# Tuning a minibinder against a DUF541 domain-containing protein

The binder covers a largely hydrophobic surface where helices meet strands on its target, a DUF541 domain-containing protein from Eubacteriales. Charged and polar side chains line the rim.

Target sequence: MQFRNGKMYIPTDKGSLSVNGVGYLEVESDLIRLNLGITSNSDSAEKAKDTNLKILERLTTSLVDYGIPEKDINTKDILVNRNYIGCDNQNLSFVVTNLVTVMIHNISNLRDIYSLAIENGANDNISVDFLLSNPGYYYSKALKKASKDALNKASLLASSFNVRFNPAPFKIIEKSSSLYSIAYSSSKSFGASQQDLSSGIVKITAEIEAIFTTILC

Starting binder, 64 residues: SEERERLRRAFEKLKEKVKELEKNGGNVEQVQRELVIFRFLSRRGLFDEKFVKRFVRSFKRRLR

Structure prediction before any mutation:
Amino acid sequence: MQFRNGKMYIPTDKGSLSVNGVGYLEVESDLIRLNLGITSNSDSAEKAKDTNLKILERLTTSLVDYGIPEKDINTKDILVNRNYIGCDNQNLSFVVTNLVTVMIHNISNLRDIYSLAIENGANDNISVDFLLSNPGYYYSKALKKASKDALNKASLLASSFNVRFNPAPFKIIEKSSSLYSIAYSSSKSFGASQQDLSSGIVKITAEIEAIFTTILC
Amino acid sequence: SEERERLRRAFEKLKEKVKELEKNGGNVEQVQRELVIFRFLSRRGLFDEKFVKRFVRSFKRRLR
């Protein structure tokens, strides 16, 4: 690519240079989602359900009394399953599960909220997710790093092959929205290698592909 | 410190209970997910002996 009198001029034998730029951030989580399950059973579906709903009410009341806003406590639909006991399927047990999530904005409260939940009937499916209250802000920072990385790689490659290039990319592809989502979802998944599940650190990765026009020397 | 030694002792008891769960064919995956909470709090110094005792007692009850 050549410039004459402030105008860009592209020779007939132009080339291209494609690079992937990657940006990383590690950020301490400022938002915890506490996942709680209430599981009860009985020989009567109605009794199992009634017991479960009483426990749910006690649990949610205790959380509100602790100071958690109702908007931060979410329940899903109650799930009722049949469980046959014995080899002839004549012993029937109903298992009722209710799932609750609690959003914790002050991480230092996790100890007390967890203890309160256990004491008030949470007995199953207990886990935490480490989240960010403003993930878009950090993703934007990671994108900026990815853009710098792509430009640096392009400069290095162009120099290594003794070619010039236009630092204004011809095409940019944002590749990383799925990678950010996967990193965020991996904090929920067992066996995920992208994050230490107990660190409380969220890893944010942005990736772009940048294509630059080159000028052969 | 005396608090650090109490926490170590409580943690060893918890590891023993996880091993018992494994021997009895219990759901190790669910137990490990809950243990993330314990490890997180430990790293930040956000638990004490009372919490550990309550956690171990509640955990034993739920594993029956």

Binder helix 2 lays V36, I37, F40 and L41 across a patch that includes target L110, Y114, V128 and F130. The following loop and helix 3 reach target R111 and E119. All structures and binding effects here come from computation, not measurement.

## Trial 1: R to V at position 54

R54, on binder helix 3, forms a salt bridge with target E119. Valine here yields a binder predicted to grip the target more firmly than the starting design, and it becomes the current lead. V54 rests against target S115, I118 and E119, suggesting that compact packing is worth more here than an exposed charge pair.

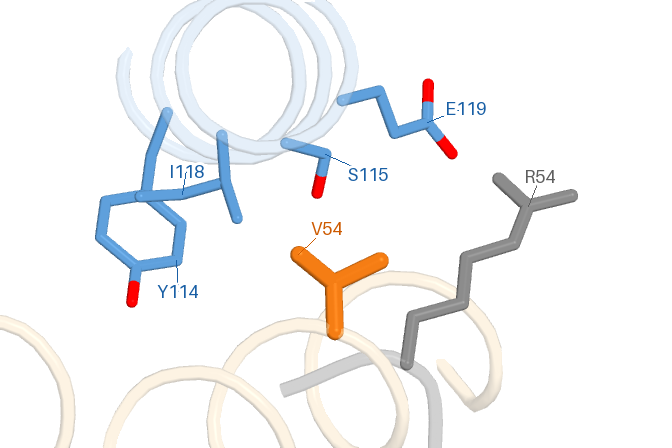
R to V at position 54 near target S115, I118 and E119, with the old side chain gray, the new one orange and target residues blue. Each close-up shows one of several predicted models, with close polar atoms joined by dashes; only those that persist from model to model count as bonds in the text.

## Trial 2: Q to E at position 30, E to D at position 34

On binder helix 2, Q30 grazes target N125 and I126, while E34 hydrogen-bonds to target Y114 and contacts I126. After both changes, the binder shows a predicted loss in affinity, so the current lead stays. E30 sits near the like charge of target D124, and the shorter D34 loses the bond to target Y114. Either could be responsible.

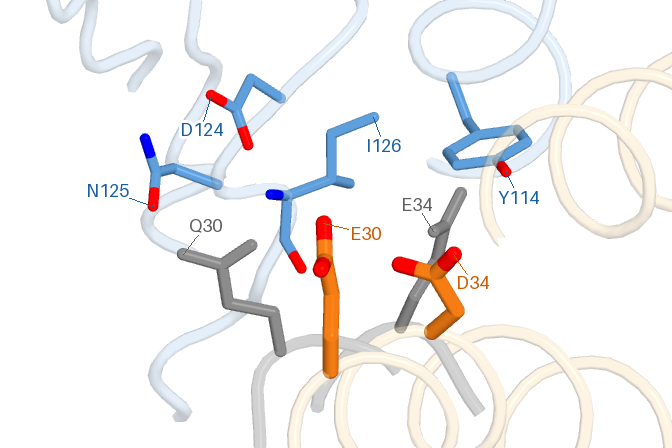
Q to E at position 30 and E to D at position 34, near target Y114, D124, N125 and I126.

## Trial 3: K to R at position 50

K50, on binder helix 3, pairs with target E119. With arginine, the modelled interaction is essentially unaffected, and the change is not kept. R50 retains the salt bridge and adds contact with target S115, so either positive side chain seems adequate.

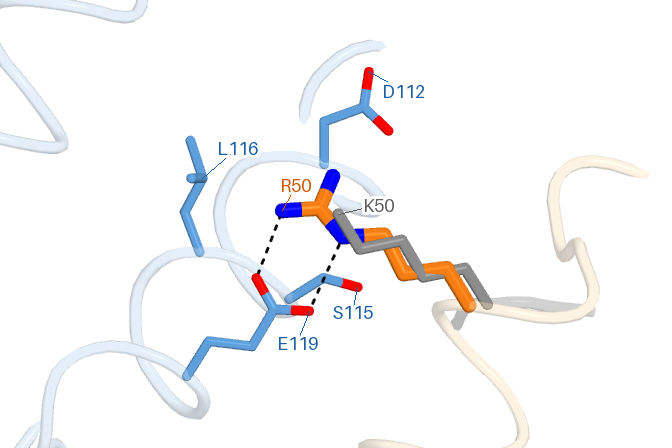
K to R at position 50, near target D112, S115, L116 and E119.

## Trial 4: E to I at position 34

Binder E34 spans target Y114 and I126. Should the binder carry isoleucine instead, its affinity is expected to fall below the current lead's. I34 only brushes target I126, and binder I37 loses contact with target S127. A short, branched side chain probably cannot reproduce glutamate's reach and fit.

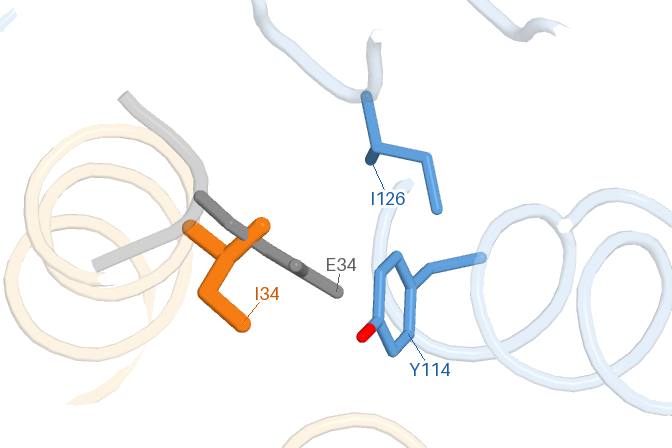
E to I at position 34, near target Y114 and I126.

## Trial 5: D to E at position 48

D48, in the binder loop, forms a salt bridge with target R111, close to target D112. Lengthening it to glutamate yields a binder predicted to grip far less firmly than the current lead. E48 keeps that bridge, though binder K50 loses its own with target E119. The contacts do not readily explain so large a drop.

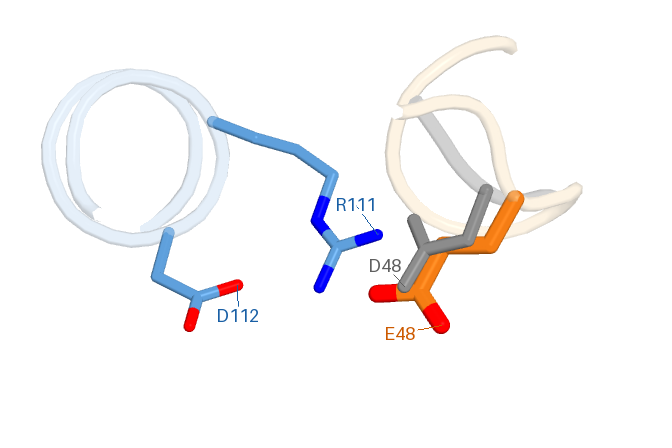
D to E at position 48, near target R111 and D112.

## Trial 6: R to E at position 39, S to Q at position 58

Binder R39, on helix 2, touches target S198, and S58, on helix 3, touches target I118. After both changes, the binder shows a computed gain in affinity and becomes the current lead.

E39 hydrogen-bonds to target S198. Q58 reaches target I118, N123 and I126, bonding to the N123 backbone. Binder R62 gains a salt bridge with target D124, while E34 loses its bond to target Y114. The added polar contacts plausibly help, but neither change can be credited alone.

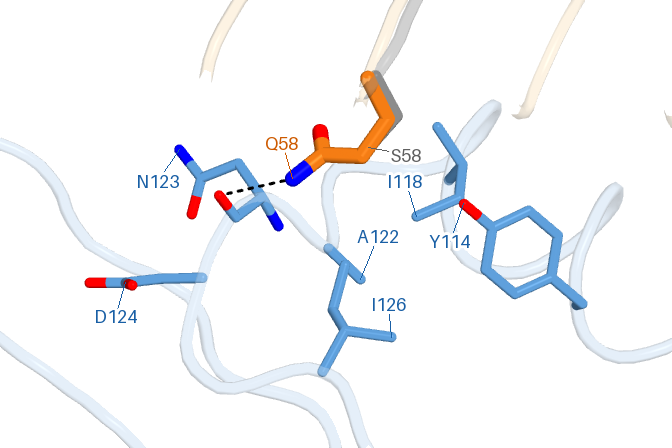
S to Q at position 58, near target I118, N123, D124 and I126.

## Trial 7: R to L at position 43

R43, late in binder helix 2, lies against target Q195 and hydrogen-bonds to its backbone. With leucine, the modelled interaction is strongly disfavoured relative to the current lead, and no reliable pose emerges. Leucine's side chain cannot donate that bond, which may be part of the cost.

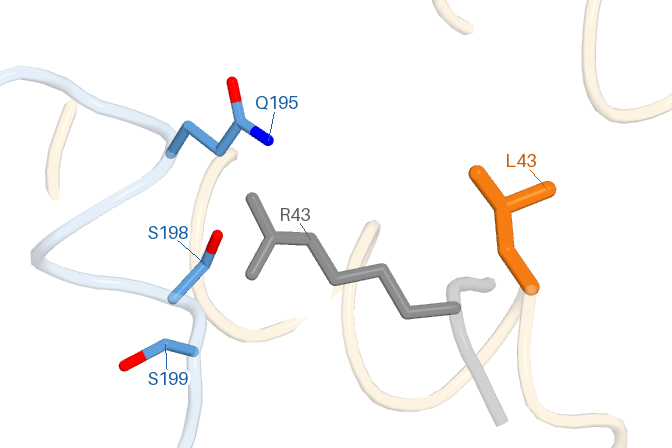
R to L at position 43, laid onto the earlier design's pose near target Q195, S198 and S199.

## Trial 8: L to T at position 41

Binder L41, on helix 2, sits against target L110 and R111. Should threonine replace it, predicted affinity falls far below the current lead's. The variant cannot be placed with confidence. A smaller, polar side chain probably leaves this hydrophobic spot poorly covered.

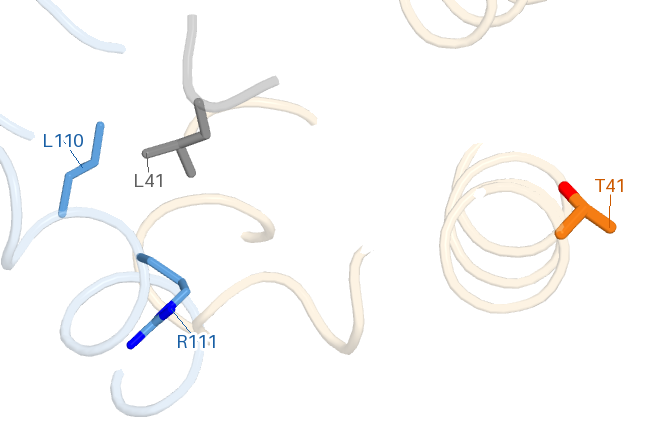
L to T at position 41, laid onto the earlier design's pose near target L110 and R111.

## Trial 9: L to M at position 46

L46, in the binder loop, touches target S108 and bonds through its backbone to target R111. Methionine yields a binder predicted to grip more firmly, and it becomes the current lead.

M46 lies against both target residues, and the pose shifts. On binder helix 1, E3 now meets target D112, and R6 meets target S115 and L116, while helix 2 gives up some contact with target I126 and F130. Flexible, unbranched methionine may permit a seating that brings helix 1 into play.

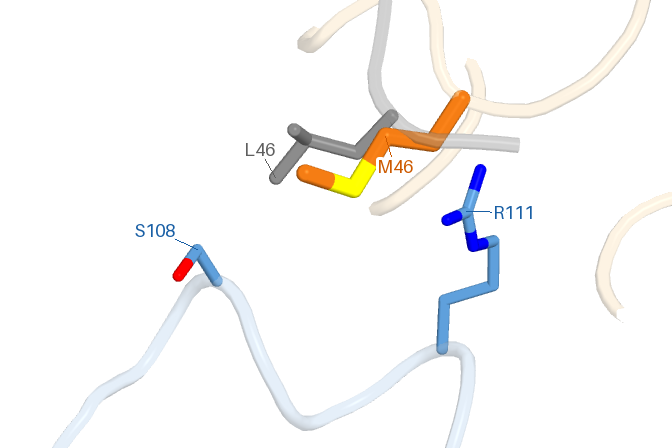
L to M at position 46, near target S108 and R111.

## Trial 10: Q to Y at position 30, F to V at position 38

On binder helix 2, Q30 now hydrogen-bonds to target N125, and F38 leans on target Y114. After both changes, the binder shows a large predicted loss in affinity against the current lead. Y30 merely grazes target I126, V38 makes no lasting contact, and the pose shifts, shedding the new E3 and R6 contacts. Losing either the polar bond or the aromatic packing could matter.

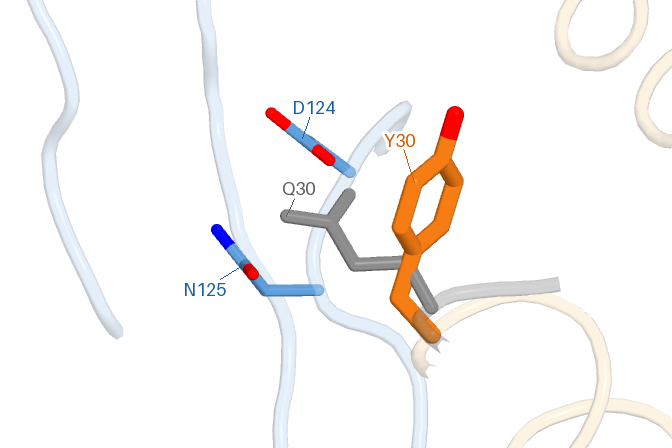
Q to Y at position 30, near target D124 and N125.

## Trial 11: R to E at position 9

R9, on binder helix 1, forms a salt bridge with target E119. With glutamate, the modelled interaction is disfavoured relative to the current lead. E9 finds no stable partner, and the new E3 and R6 contacts vanish as the binder moves. Repulsion from target E119 likely discourages helix 1 from settling.

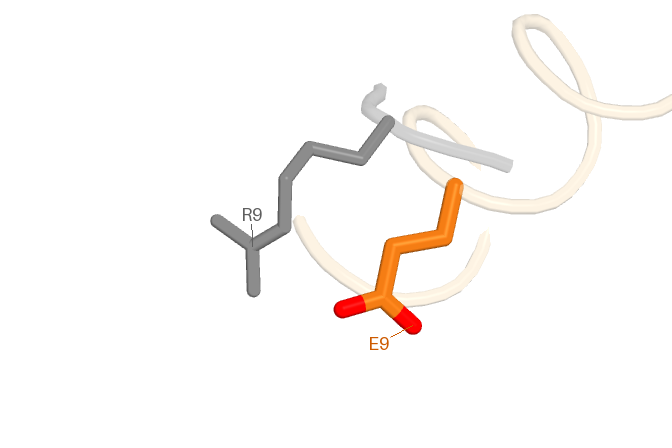
R to E at position 9, with the old binder laid onto the new pose and no target residue close enough to draw.

## Trial 12: F to I at position 40

Binder F40, on helix 2, nestles among target I32, I107, L110, F130, S198 and G200. Should the binder carry isoleucine, its affinity is expected to fall below the current lead's. In a shifted pose, I40 touches target V128, F130 and S198 but misses I32, I107 and L110. Hydrophobicity alone seems insufficient without the ring's reach.

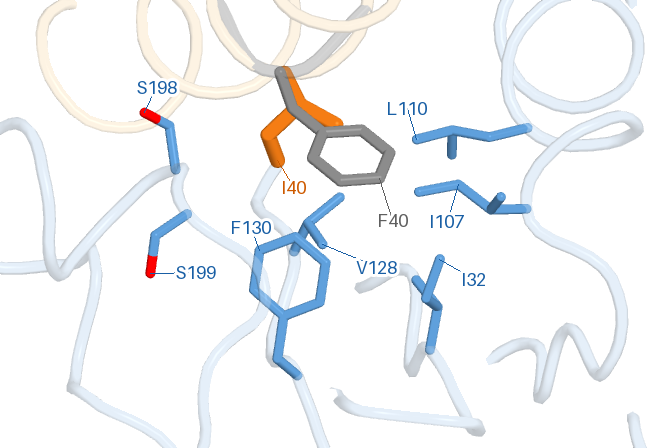
F to I at position 40, near target I32, I107, L110, V128 and F130.

## Trial 13: R to I at position 6, R to T at position 43

Binder R6 lies across target S115, L116 and E119, while R43 holds the backbone of target Q195. Changing both yields a binder predicted to grip less firmly than the current lead. Neither new residue keeps a steady contact, and binder L7 leaves target R111 and Y114 as the pose shifts. Shortening either arginine could account for this.

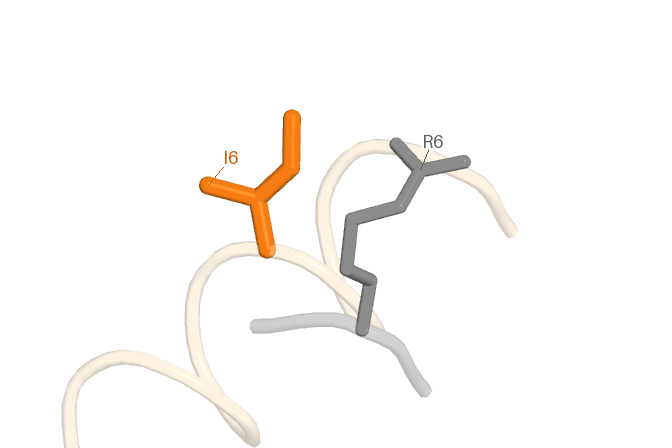
R to I at position 6, with the old binder laid onto the new pose and no target residue close enough to draw.

## Trial 14: R to S at position 43

Here binder R43, the partner of target Q195, changes alone. After the switch to serine, the binder shows a computed loss in affinity against the current lead. S43 makes no consistent contact, and the pose shifts. Serine can donate a hydrogen bond but is presumably too short to deliver it.

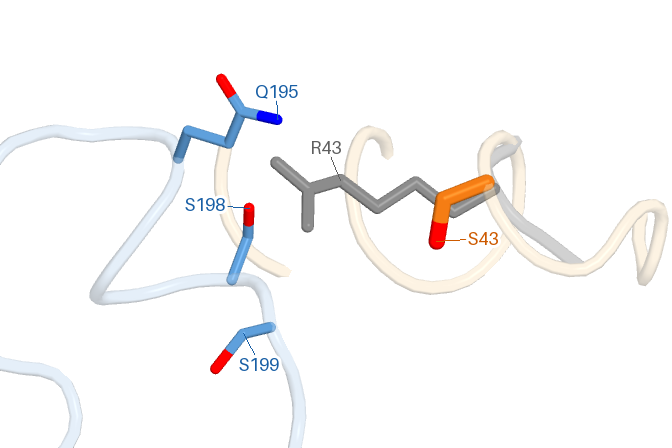
R to S at position 43, near target Q195, S198 and S199.

## Trial 15: E to H at position 34

In the current lead, binder E34 hydrogen-bonds to target Y114 and pairs backbone to backbone with target I126. With histidine, the modelled interaction is strongly disfavoured. H34 still touches both residues and bonds to target Y114, but the backbone pairing disappears and helix 1 loses contacts. The bulkier ring may disturb the seating, so bonding to the tyrosine appears insufficient.

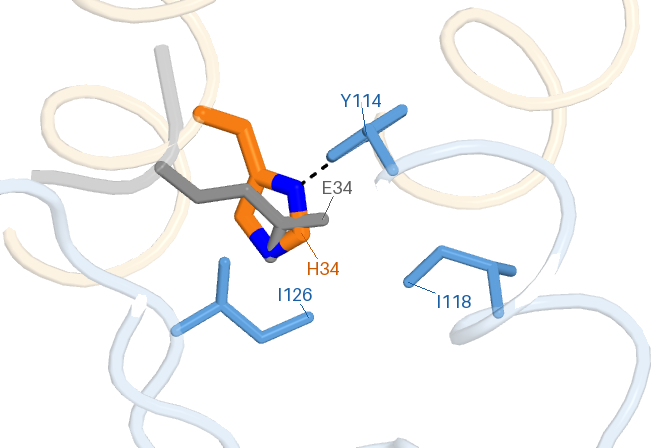
E to H at position 34, near target Y114, I118 and I126.

## Trial 16: R to K at position 43

Binder R43 both packs against target Q195 and bonds to its backbone. Should lysine replace it, predicted affinity falls below the current lead's. K43 keeps the bond and adds one to target S198, but the packing is lost and the pose shifts. Arginine's broad, flat tip may matter beyond its charge.

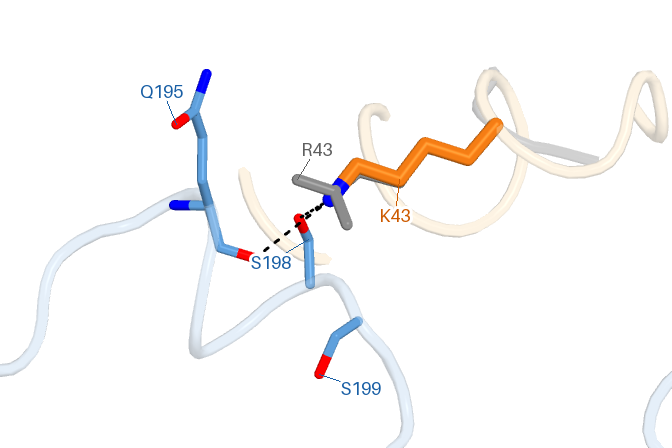
R to K at position 43, near target Q195, S198 and S199.

## Trial 17: R to L at position 33

R33, on binder helix 2, touches target S127 near the like charge of target K188. Leucine yields a binder predicted to grip less firmly than the current lead. L33 keeps the contact and removes the repulsion, so local chemistry does not explain the result. Helix 1 loses contacts, but it does so in every variant of this lead, which makes that a weak clue.

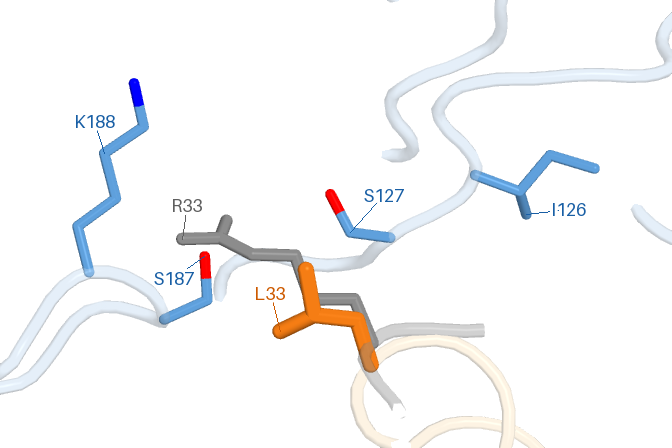
R to L at position 33, near target I126, S127, S187 and K188.

## The resulting design and the target's preferences

The best design comes from trial 9 and is predicted to bind far better than the start. It carries R to E at position 39, L to M at position 46, R to V at position 54 and S to Q at position 58.

Final sequence: SEERERLRRAFEKLKEKVKELEKNGGNVEQVQRELVIFEFLSRRGMFDEKFVKVFVRQFKRRLR

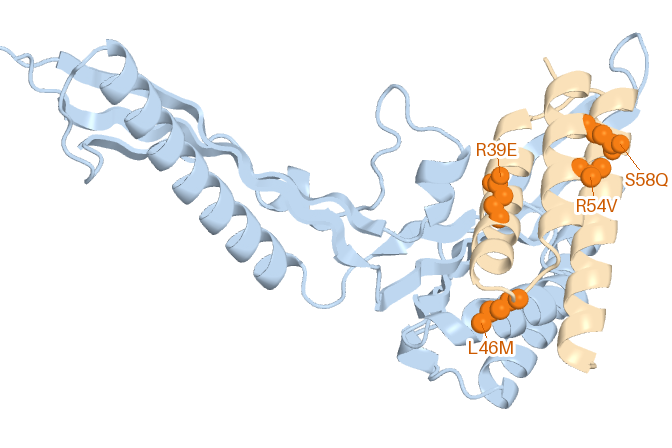
The final complex, with the target pale blue, the binder pale orange and side chains that differ from the start as orange spheres.

The predictions favor a hydrophobic centre on binder helix 2, with aromatic F40 reaching toward target I32 and I107, and L41 covering target L110. Around it, they favor glutamate at 34 beside target Y114 and I126, arginine at 43 against target Q195, and arginine at 33. The binder loop does best with flexible M46 and short, acidic D48, while helix 1 offers R6 and R9 to the rim around target E119.

V54 and the E39/Q58 pair improve predicted binding when introduced, although helix 3 makes no steady contact in the final pose. The predictions argue against shrinking the hydrophobic anchors, reversing the charge at 9, or assuming that a same-charge swap at 43 or 48 is harmless.